Mutating a nanobody against a Methylobacterium cupin protein

The target is the (S)-ureidoglycine aminohydrolase cupin domain-containing protein from Methylobacterium.

Target sequence: MGSGVRTVDFAGSPRPCKPYRPDPGRIVSGDPAQTVSVAYQSDDGLFSAGTWTCQPGKWHIDFAQNEFVHILEGVVVVTDGDGLAKTYRAGDAFVSPAGFSGTWDVREPVRKYFTLGGPPG

Starting nanobody binder, numbered sequentially along the chain: DVQLVESGGGLVQPGGSLRLSCAASGFTFDDYSMGWFRQAPGKEREFIGAINGITGLRYYAISERGRFTISRDNSKNTLYLQMNSLRPEDTAVYYCAAAEYDNGNLRKPENYKYWGQGTLVTVSS

A model of the two together, with the target as the first chain:
């Protein structure tokens, strides 16, 4: 009766990738070196989940997918296209809807769980 | 010198499938994000999908419930696009492209440094 589909643990995810950075022309300040470890990605690529880290820095972002974020460590200020800034800390969760354009300003090294979903808008 | 060479295009009937390949040389393939674009006659170049070489995350602009799948084989320096359930409106020249940096927006053609010459896909009954 089982479907053969099982849950995927974040524990035991692959090693994080080597550090990467936003395009230099998008960096406002600092050195926001990032890593990701992808725990799961659906075959059609429409859903992904994993763990992301970022060192302090600020950069411009245009994000085409919906993203669920759960901050595990650190502090980030997310400013939208209208200039509204929100500060997120360990324990906070939020959704960045598809089409978000603004900045992320990592004030203390961040670690987050994320999911990415849906086709871009 | 960098080269991106697409192959696998051709004439296919509606409902058919094609697998496009993009052979890359002249750069460290594993470090680059790779994308597929298409351009139909009289239209702007359109983003199809991309895969980040460092993170492995895939991004798609065109999805009719997963008709197209992007993949890469780093051992062969090759990017792939599997296209299923093809329709006449999929007729276009298909291009692969390579981007040096992850800027969070791989759908924009201006973020890609290197481009292939394209392979024609024609879907007609």
């Amino acid at each position: 009766m089982g479907s053969g589909v099982r849950t995927v643990d974040f524990a035991g995810s692959p090693r994080p990738c080597k550090p990467y950075r936003p395009d230099p022309g998008r960096i406002v300040s600092g050195d926001p070196a990032q890593t990701v470890s992808v725990a799961y990605q659906s075959d059609d690529g429409l859903f992904s989940a994993g763990t992301w880290t970022c060192q302090p820095g600020k950069w411009h972002i245009d994000f085409a997918q919906n993203e669920f974020v759960h901050i595990l460590e650190g502090v980030v200020v997310v400013t939208d296209g209208d200039g509204l800034a929100k500060t997120y800390r360990a324990g906070d969760a939020f959704v960045s809807p598809a089409g978000f354009s603004g900045t992320w300003d990592v004030r203390e090294p961040v670690r987050k769980y994320f999911t990415l979903g849906g086709p871009p808008g | 010198d960098v080269q991106l060479v697409e192959s696998g295009g051709g004439l296919v009937q509606p409902g058919g499938s094609l697998r496009l390949s993009c052979a890359a040389s002249g750069f460290t393939f594993d470090d680059y994000s790779m994308g597929w674009f298409r351009q139909a006659p009289g239209k702007e170049r359109e983003f199809i999908g991309a895969i980040n070489g460092i993170t492995g995350l895939r991004y798609y602009a065109i999805s009719e419930r997963g008709r197209f799948t992007i993949s890469r084989d780093n051992s062969k320096n090759t990017l792939y696009l599997q296209m299923n359930s093809l329709r006449p409106e999929d007729t276009a020249v298909y291009y692969c492209a390579a981007a040096e940096y992850d800027n969070g927006n791989l759908r924009k053609p201006e973020n890609y440094k290197y481009w292939g010459q394209g392979t024609l896909v024609t879907v007609s009954s």

All structures and binding changes described here are computational predictions, not experimental observations.

What do the binder mutations I54D/L57M/G104R do to the starting design?

Result: Predicted binding is reduced. In the starting binder, I54 in CDR2 rests against target C17, K18 and Y20, L57 meets target V38, and G104 in CDR3 only grazes target D62 and F63. The variant cannot be placed reliably, so its contacts are unknown. A charge at 54 or bulk at 104 may fit poorly, but neither is tested alone. The starting design remains the parent sequence.

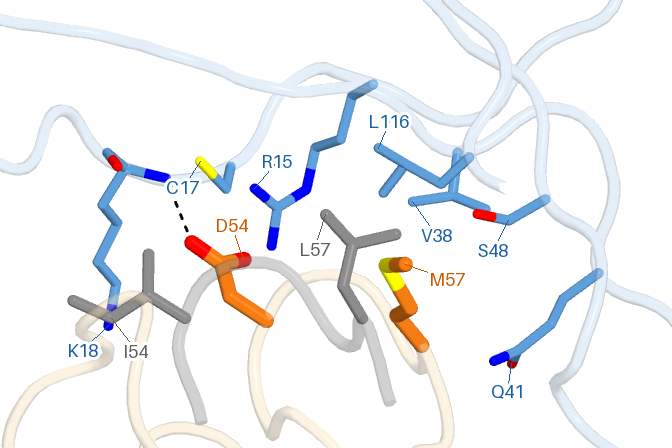
I54D and L57M near target C17, K18 and V38, with old side chains in gray, new ones in orange and target residues in blue. Dashes in these pictures mark polar contacts in a single prediction; the description keeps to bonds found in a majority of the models.

How does the variant L57Y/D102V/R107F compare with the parent sequence?

Result: Its predicted affinity is lower, and it is set aside. Binder L57 originally touches target V38, while in CDR3, D102 lies against target Y20 and R107 against target A64 and P120. The variant trades two charged side chains for hydrophobic ones, but no dependable bound structure emerges to show which mutation matters.

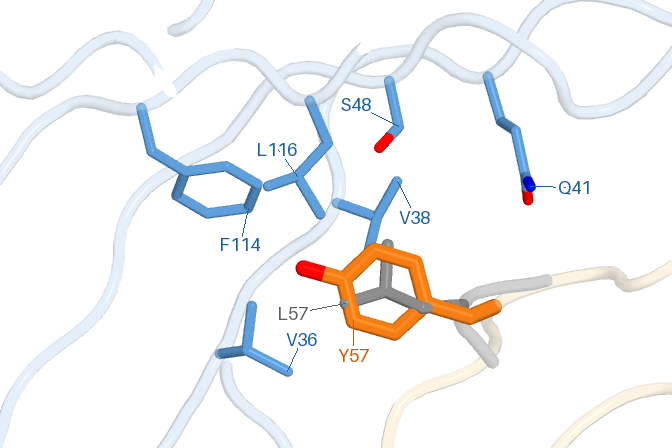
L57Y with target V36, V38, Q41, F114 and L116.

What happens with T55V, in CDR2?

Result: Predicted binding is greatly improved. Binder T55 contacts target Y20 and V36, whereas V55 sits against target V36 and V38. Valine keeps threonine's branched shape but replaces its hydroxyl with a methyl, which probably suits these two nonpolar neighbors. Elsewhere, binder L57 reaches target Q41, and target A64 gains a contact with binder N105 and a backbone hydrogen bond with binder G104. Binder N103 loses touch with target D23. T55V joins the parent sequence.

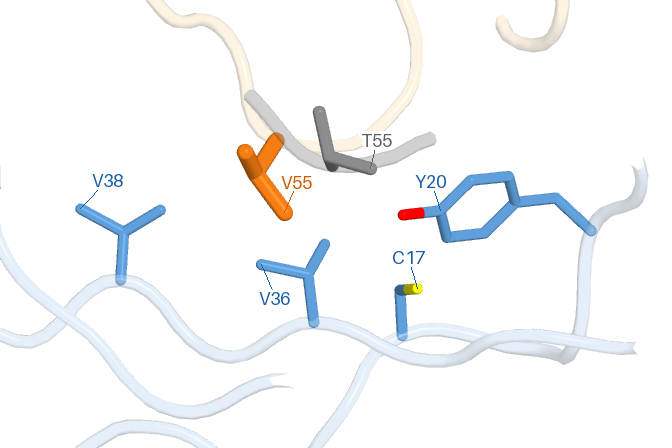
T55V with target C17, Y20, V36 and V38.

How does Y59L, also in CDR2, affect the complex?

Result: It is predicted to destabilize the complex, so Y59 stays. The binder's tyrosine leans on target Q65, which the shorter leucine hardly reaches. The likely cost is lost packing with nothing to replace it in this setting.

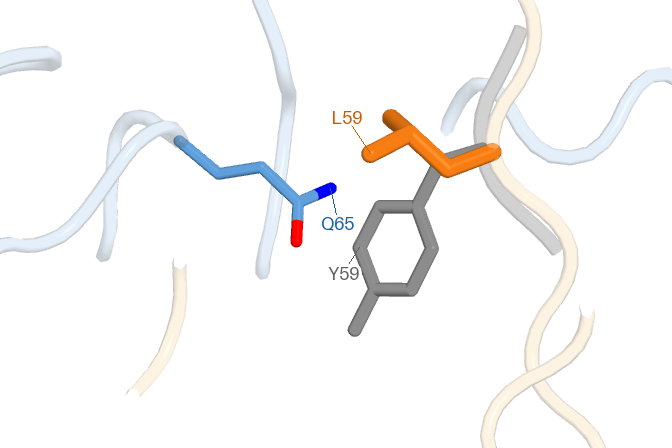
Y59L beside target Q65.

What follows from adding a methyl group to CDR2 with G56A?

Result: Predicted affinity is lower, and glycine is retained. Binder G56 brushes target Q41, while A56 has no consistent target contact, and binder I62 loses its contact with target P119. Glycine may allow a loop shape that alanine disfavors.

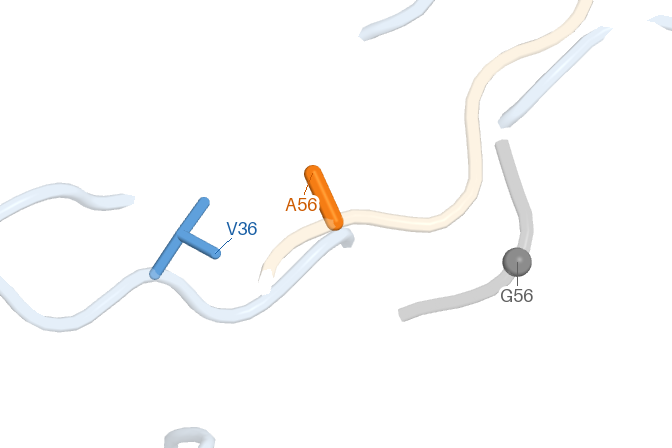
G56A near target V36, with the old binder overlaid on the new pose.

What is the effect of N105F, in CDR3?

Result: Predicted binding is reduced. Binder N105 touches target A64, while F105 lies against target D62 and G121. Binder G104 gives up its backbone hydrogen bond with target A64 and, along with binder R107, bonds to the backbone of target G121. Binder Y59 moves from target Q65 to P120, and binder I62 leaves target P119. Contacts at the possibly mobile end of the target chain seem a poor substitute for those lost. N105 is kept.

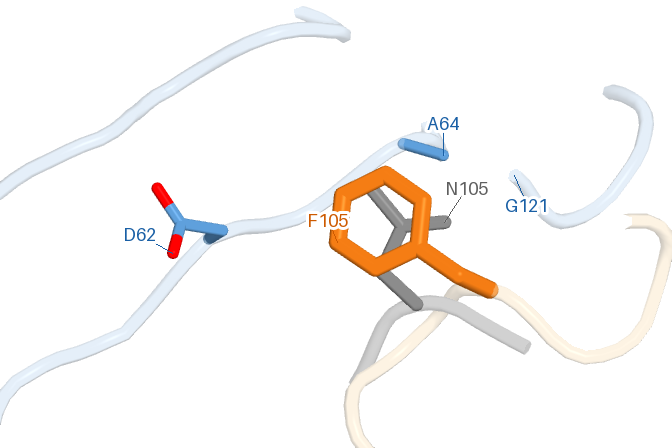
N105F with target D62, A64 and G121.

How does the CDR3 variant Y101G/N103F/G104P fare?

Result: Predicted affinity is much lower, and the parent sequence stands. Removing the ring of binder Y101 loses its contacts with target D23 and P24. Binder residue 103 moves from target R26 to Y20, and P104, which has no backbone NH, lacks glycine's hydrogen bond with target A64. The binder shifts, gaining CDR2 contacts with target K18, Y20 and P120 but losing others, including V55 against target V38 and the salt bridge from K108 to target D62. No single mutation can be blamed.

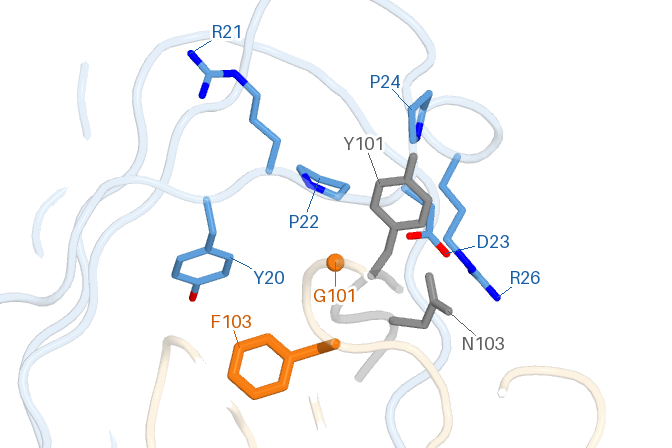
N103F and Y101G with target Y20, D23, P24 and R26.

What does L57A/N105D/R107L do?

Result: It is predicted to destabilize the complex severely and is dropped. In the parent sequence, L57 contacts target V38 and Q41, N105 contacts target A64, and R107 contacts target A64 and P120. Alanine may leave a gap, and binder D105 could repel nearby target D62, but the variant's placement is too uncertain to check either idea.

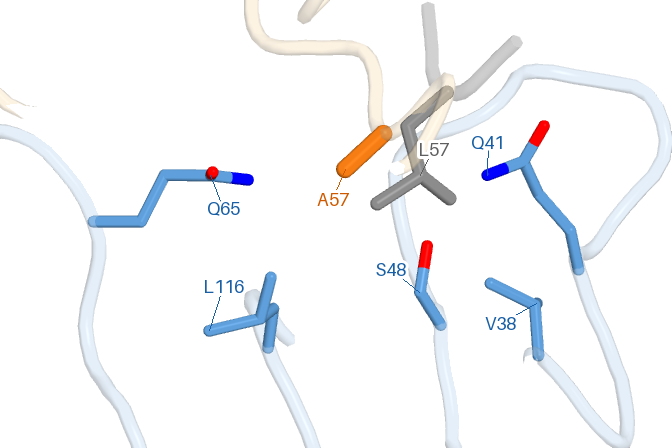
L57A with target V38, Q41, Q65 and L116.

How does the complex respond to Y59S/G104L/N105W?

Result: Predicted binding is sharply reduced, so none of these mutations is kept. All three positions face one short target segment: binder Y59 meets target Q65, and binder G104 and N105 meet target A64. Shrinking one side chain while enlarging two may spoil that fit, although there is no reliable structure to confirm it.

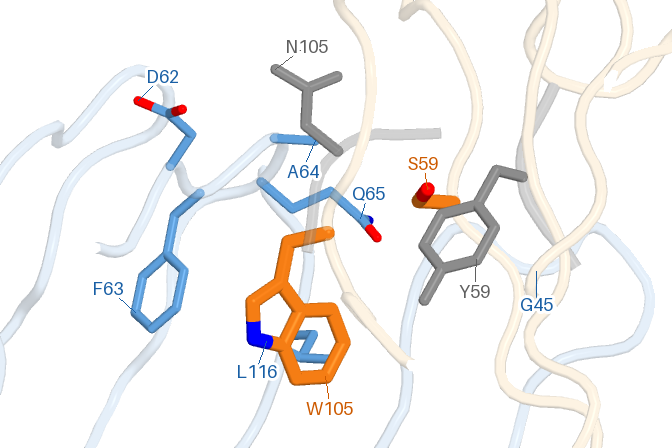
N105W and Y59S with target D62, F63, A64 and Q65.

What happens when CDR3 carries D102I?

Result: Predicted affinity is far lower, and D102 stays. Binder D102 has no persistent target contact in the current parent sequence, and the variant has no well-defined binding position, so contacts do not explain the loss. Aspartate may support the loop's shape in a way a branched hydrophobic residue cannot, which would also fit the earlier variant containing D102V.

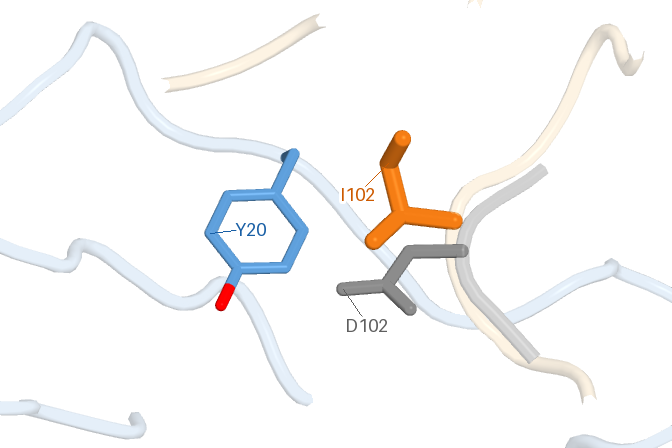
D102I near target Y20.

What is the effect of enlarging a CDR2 side chain with L57W?

Result: Predicted binding is reduced, and leucine is retained. Binder L57 touches target V38 and Q41, whereas W57 reaches a hydrophobic patch of target V36, V38, F114 and L116. That looks like a good chemical match, so the contacts alone do not account for the outcome. The large, rigid ring may be awkward to accommodate.

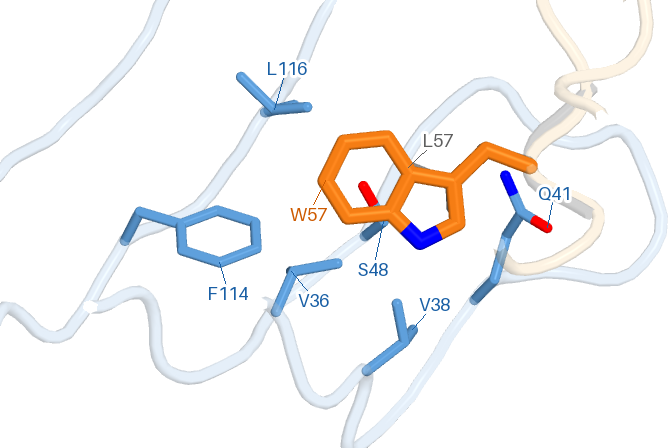
L57W with target V36, V38, Q41, F114 and L116.

What do the acidic CDR3 mutations N103D/R107E do?

Result: Together they are predicted to stabilize the complex. Binder N103 simply rests against target R26. D103 keeps that contact and adds a salt bridge to it, plus a hydrogen bond to the backbone of target D23, despite that residue's like charge. Binder E107 keeps arginine's contact with target P120, but both it and binder N105 lose target A64. The new charge pair is a plausible source of the gain, though neither mutation is tested alone. Both enter the parent sequence.

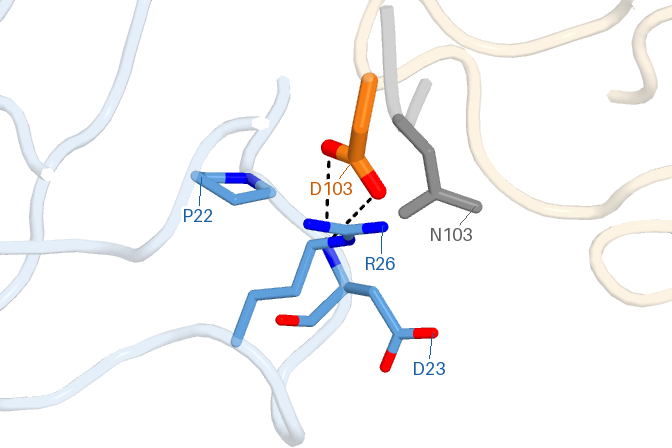
N103D with target P22, D23 and R26.

How does N52G, in CDR2, compare with this parent sequence?

Result: Its predicted affinity is lower, so N52 remains. Neither residue at binder position 52 makes a lasting target contact. The variant even adds contacts from binder I54 to target K18 and binder V55 to target Y20, and a hydrogen bond from binder N105 to the backbone of target D62. These do not explain the decline, and asparagine may instead help hold CDR2 in shape.

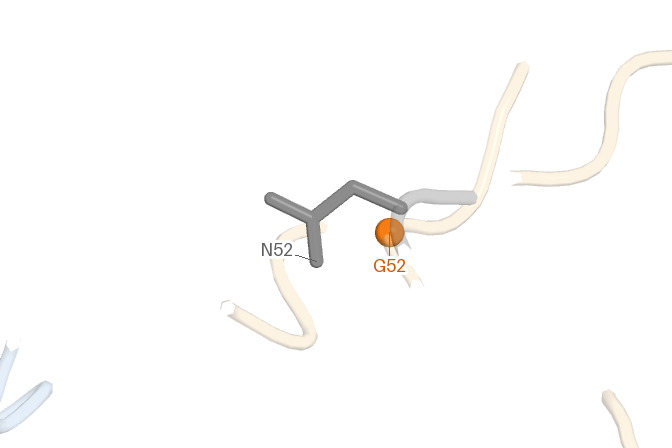
N52G, with no target residue close enough to be drawn.

What comes of R58G/D103W/E107D?

Result: Predicted binding is greatly reduced, and the variant is discarded. In the parent sequence, R58 hydrogen-bonds with target Q41 and S42, D103 pairs with target R26, and E107 touches target P120. Tryptophan cannot form the salt bridge, and glycine may loosen CDR2, but the new contacts are uncertain and the three effects cannot be separated.

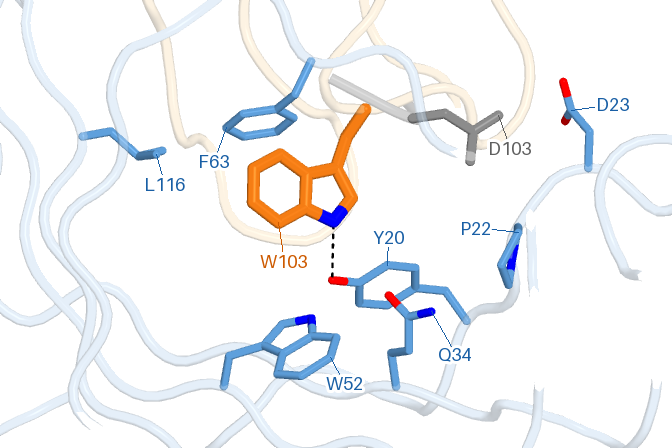
D103W with target Y20, P22, D23 and F63.

How does the CDR2 variant L57Y/R58K/Y59L fare?

Result: Predicted affinity is higher, and all three mutations join the parent sequence. The binder settles into a shifted position. Where L57 touched target V38 and Q41, Y57 meets target F63, Q65 and L116, a partly polar surface that may suit a ring bearing a hydroxyl. Binder K58 replaces arginine's bonds to target Q41 and S42 with a backbone hydrogen bond to target G45. Binder L59 contacts target A64 and P119 as well as Q65.

Binder V55 also gains a hydrogen bond from its backbone to target Q41, binder Y60 trades target D44 for L46, and binder D102 reaches target Y20. Binder I54 and I62 lose target C17 and P119, respectively. Y59L alone reduces predicted binding in an earlier variant, as does L57Y with different partners, so their value appears to depend on context.

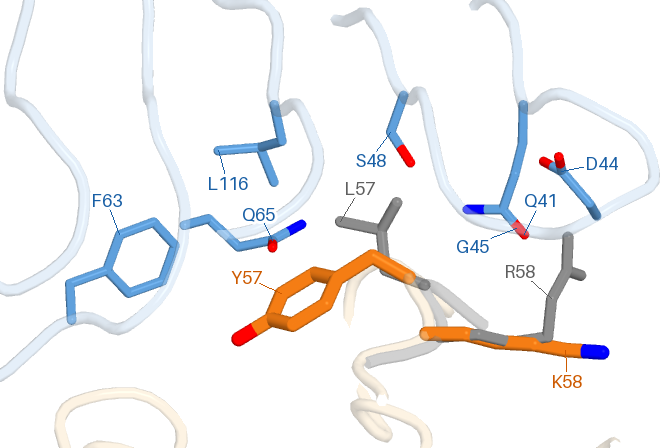
L57Y and R58K with target Q41, G45, F63, Q65 and L116, with the old binder overlaid on the new pose.

What does exchanging one aromatic residue for another, Y57W, do here?

Result: It is predicted to destabilize the complex strongly, and tyrosine is kept. Binder W57 leaves target F63 and Q65 for V36, V38 and F114 while still touching L116, and binder L59 gains target P120. Tryptophan occupies the same patch in the L57W variant, suggesting that its bulk fits poorly despite the hydrophobic contact.

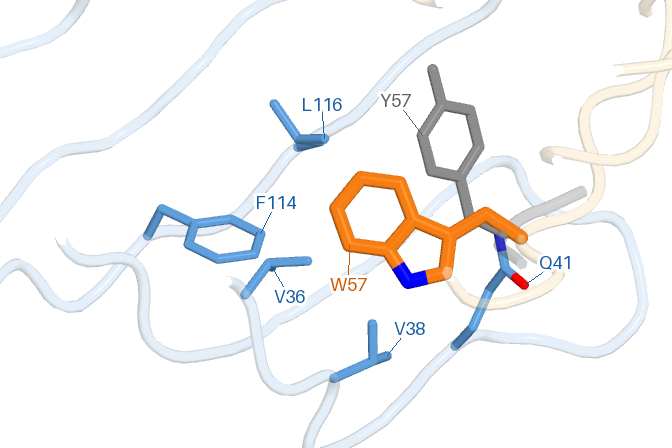
Y57W with target V36, V38, F114 and L116, with the old binder overlaid on the new pose.

The best design overall carries T55V/L57Y/R58K/Y59L/N103D/R107E, and its predicted binding is greatly improved over the start. Its sequence is: DVQLVESGGGLVQPGGSLRLSCAASGFTFDDYSMGWFRQAPGKEREFIGAINGIVGYKLYAISERGRFTISRDNSKNTLYLQMNSLRPEDTAVYYCAAAEYDDGNLEKPENYKYWGQGTLVTVSS

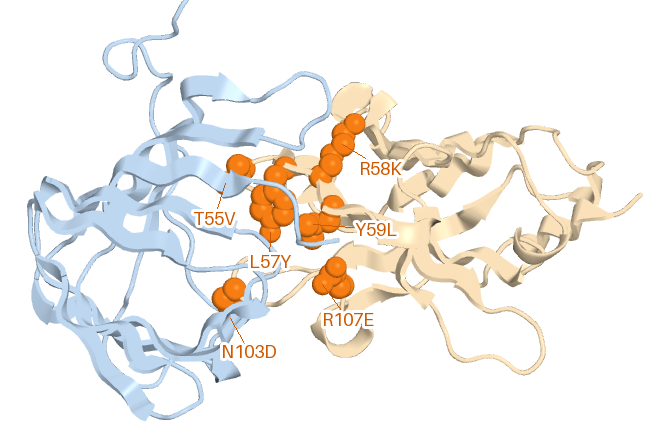
The whole final complex, with the target in pale blue, the binder in pale orange and side chains that differ from the start as orange spheres.

Against this target, the predictions favor a largely hydrophobic CDR2 surface and a polar, charged CDR3. In CDR2, the clearest preference is for valine over threonine at 55, against target V36 and V38. Binder Y57, K58 and L59 are favored as a set, placing an aromatic ring against target F63, Q65 and L116, a backbone hydrogen bond at target G45, and an aliphatic side chain by target A64 and P119. Binder I54 and framework Y60 flank them, touching target Y20 and L46.

In CDR3, the favored design has an acidic residue at 103, introduced together with E107, to pair with target R26. It keeps the Y101 ring along target P22 to P24, aspartate at 102, glycine at 104 and asparagine at 105. Target D62 forms backbone hydrogen bonds with binder D103 and N105 and a salt bridge with binder K108, while binder N111 hydrogen-bonds to target R26.

The predictions disfavor tryptophan at binder position 57, isoleucine at 102, phenylalanine at 105, and the mutations N52G and G56A. Every variant that replaces G104 or puts an aromatic residue at 103 also has lower predicted affinity, though always alongside other mutations. Extra contacts do not guarantee better predicted binding, and residues that hardly touch the target can still be worth keeping.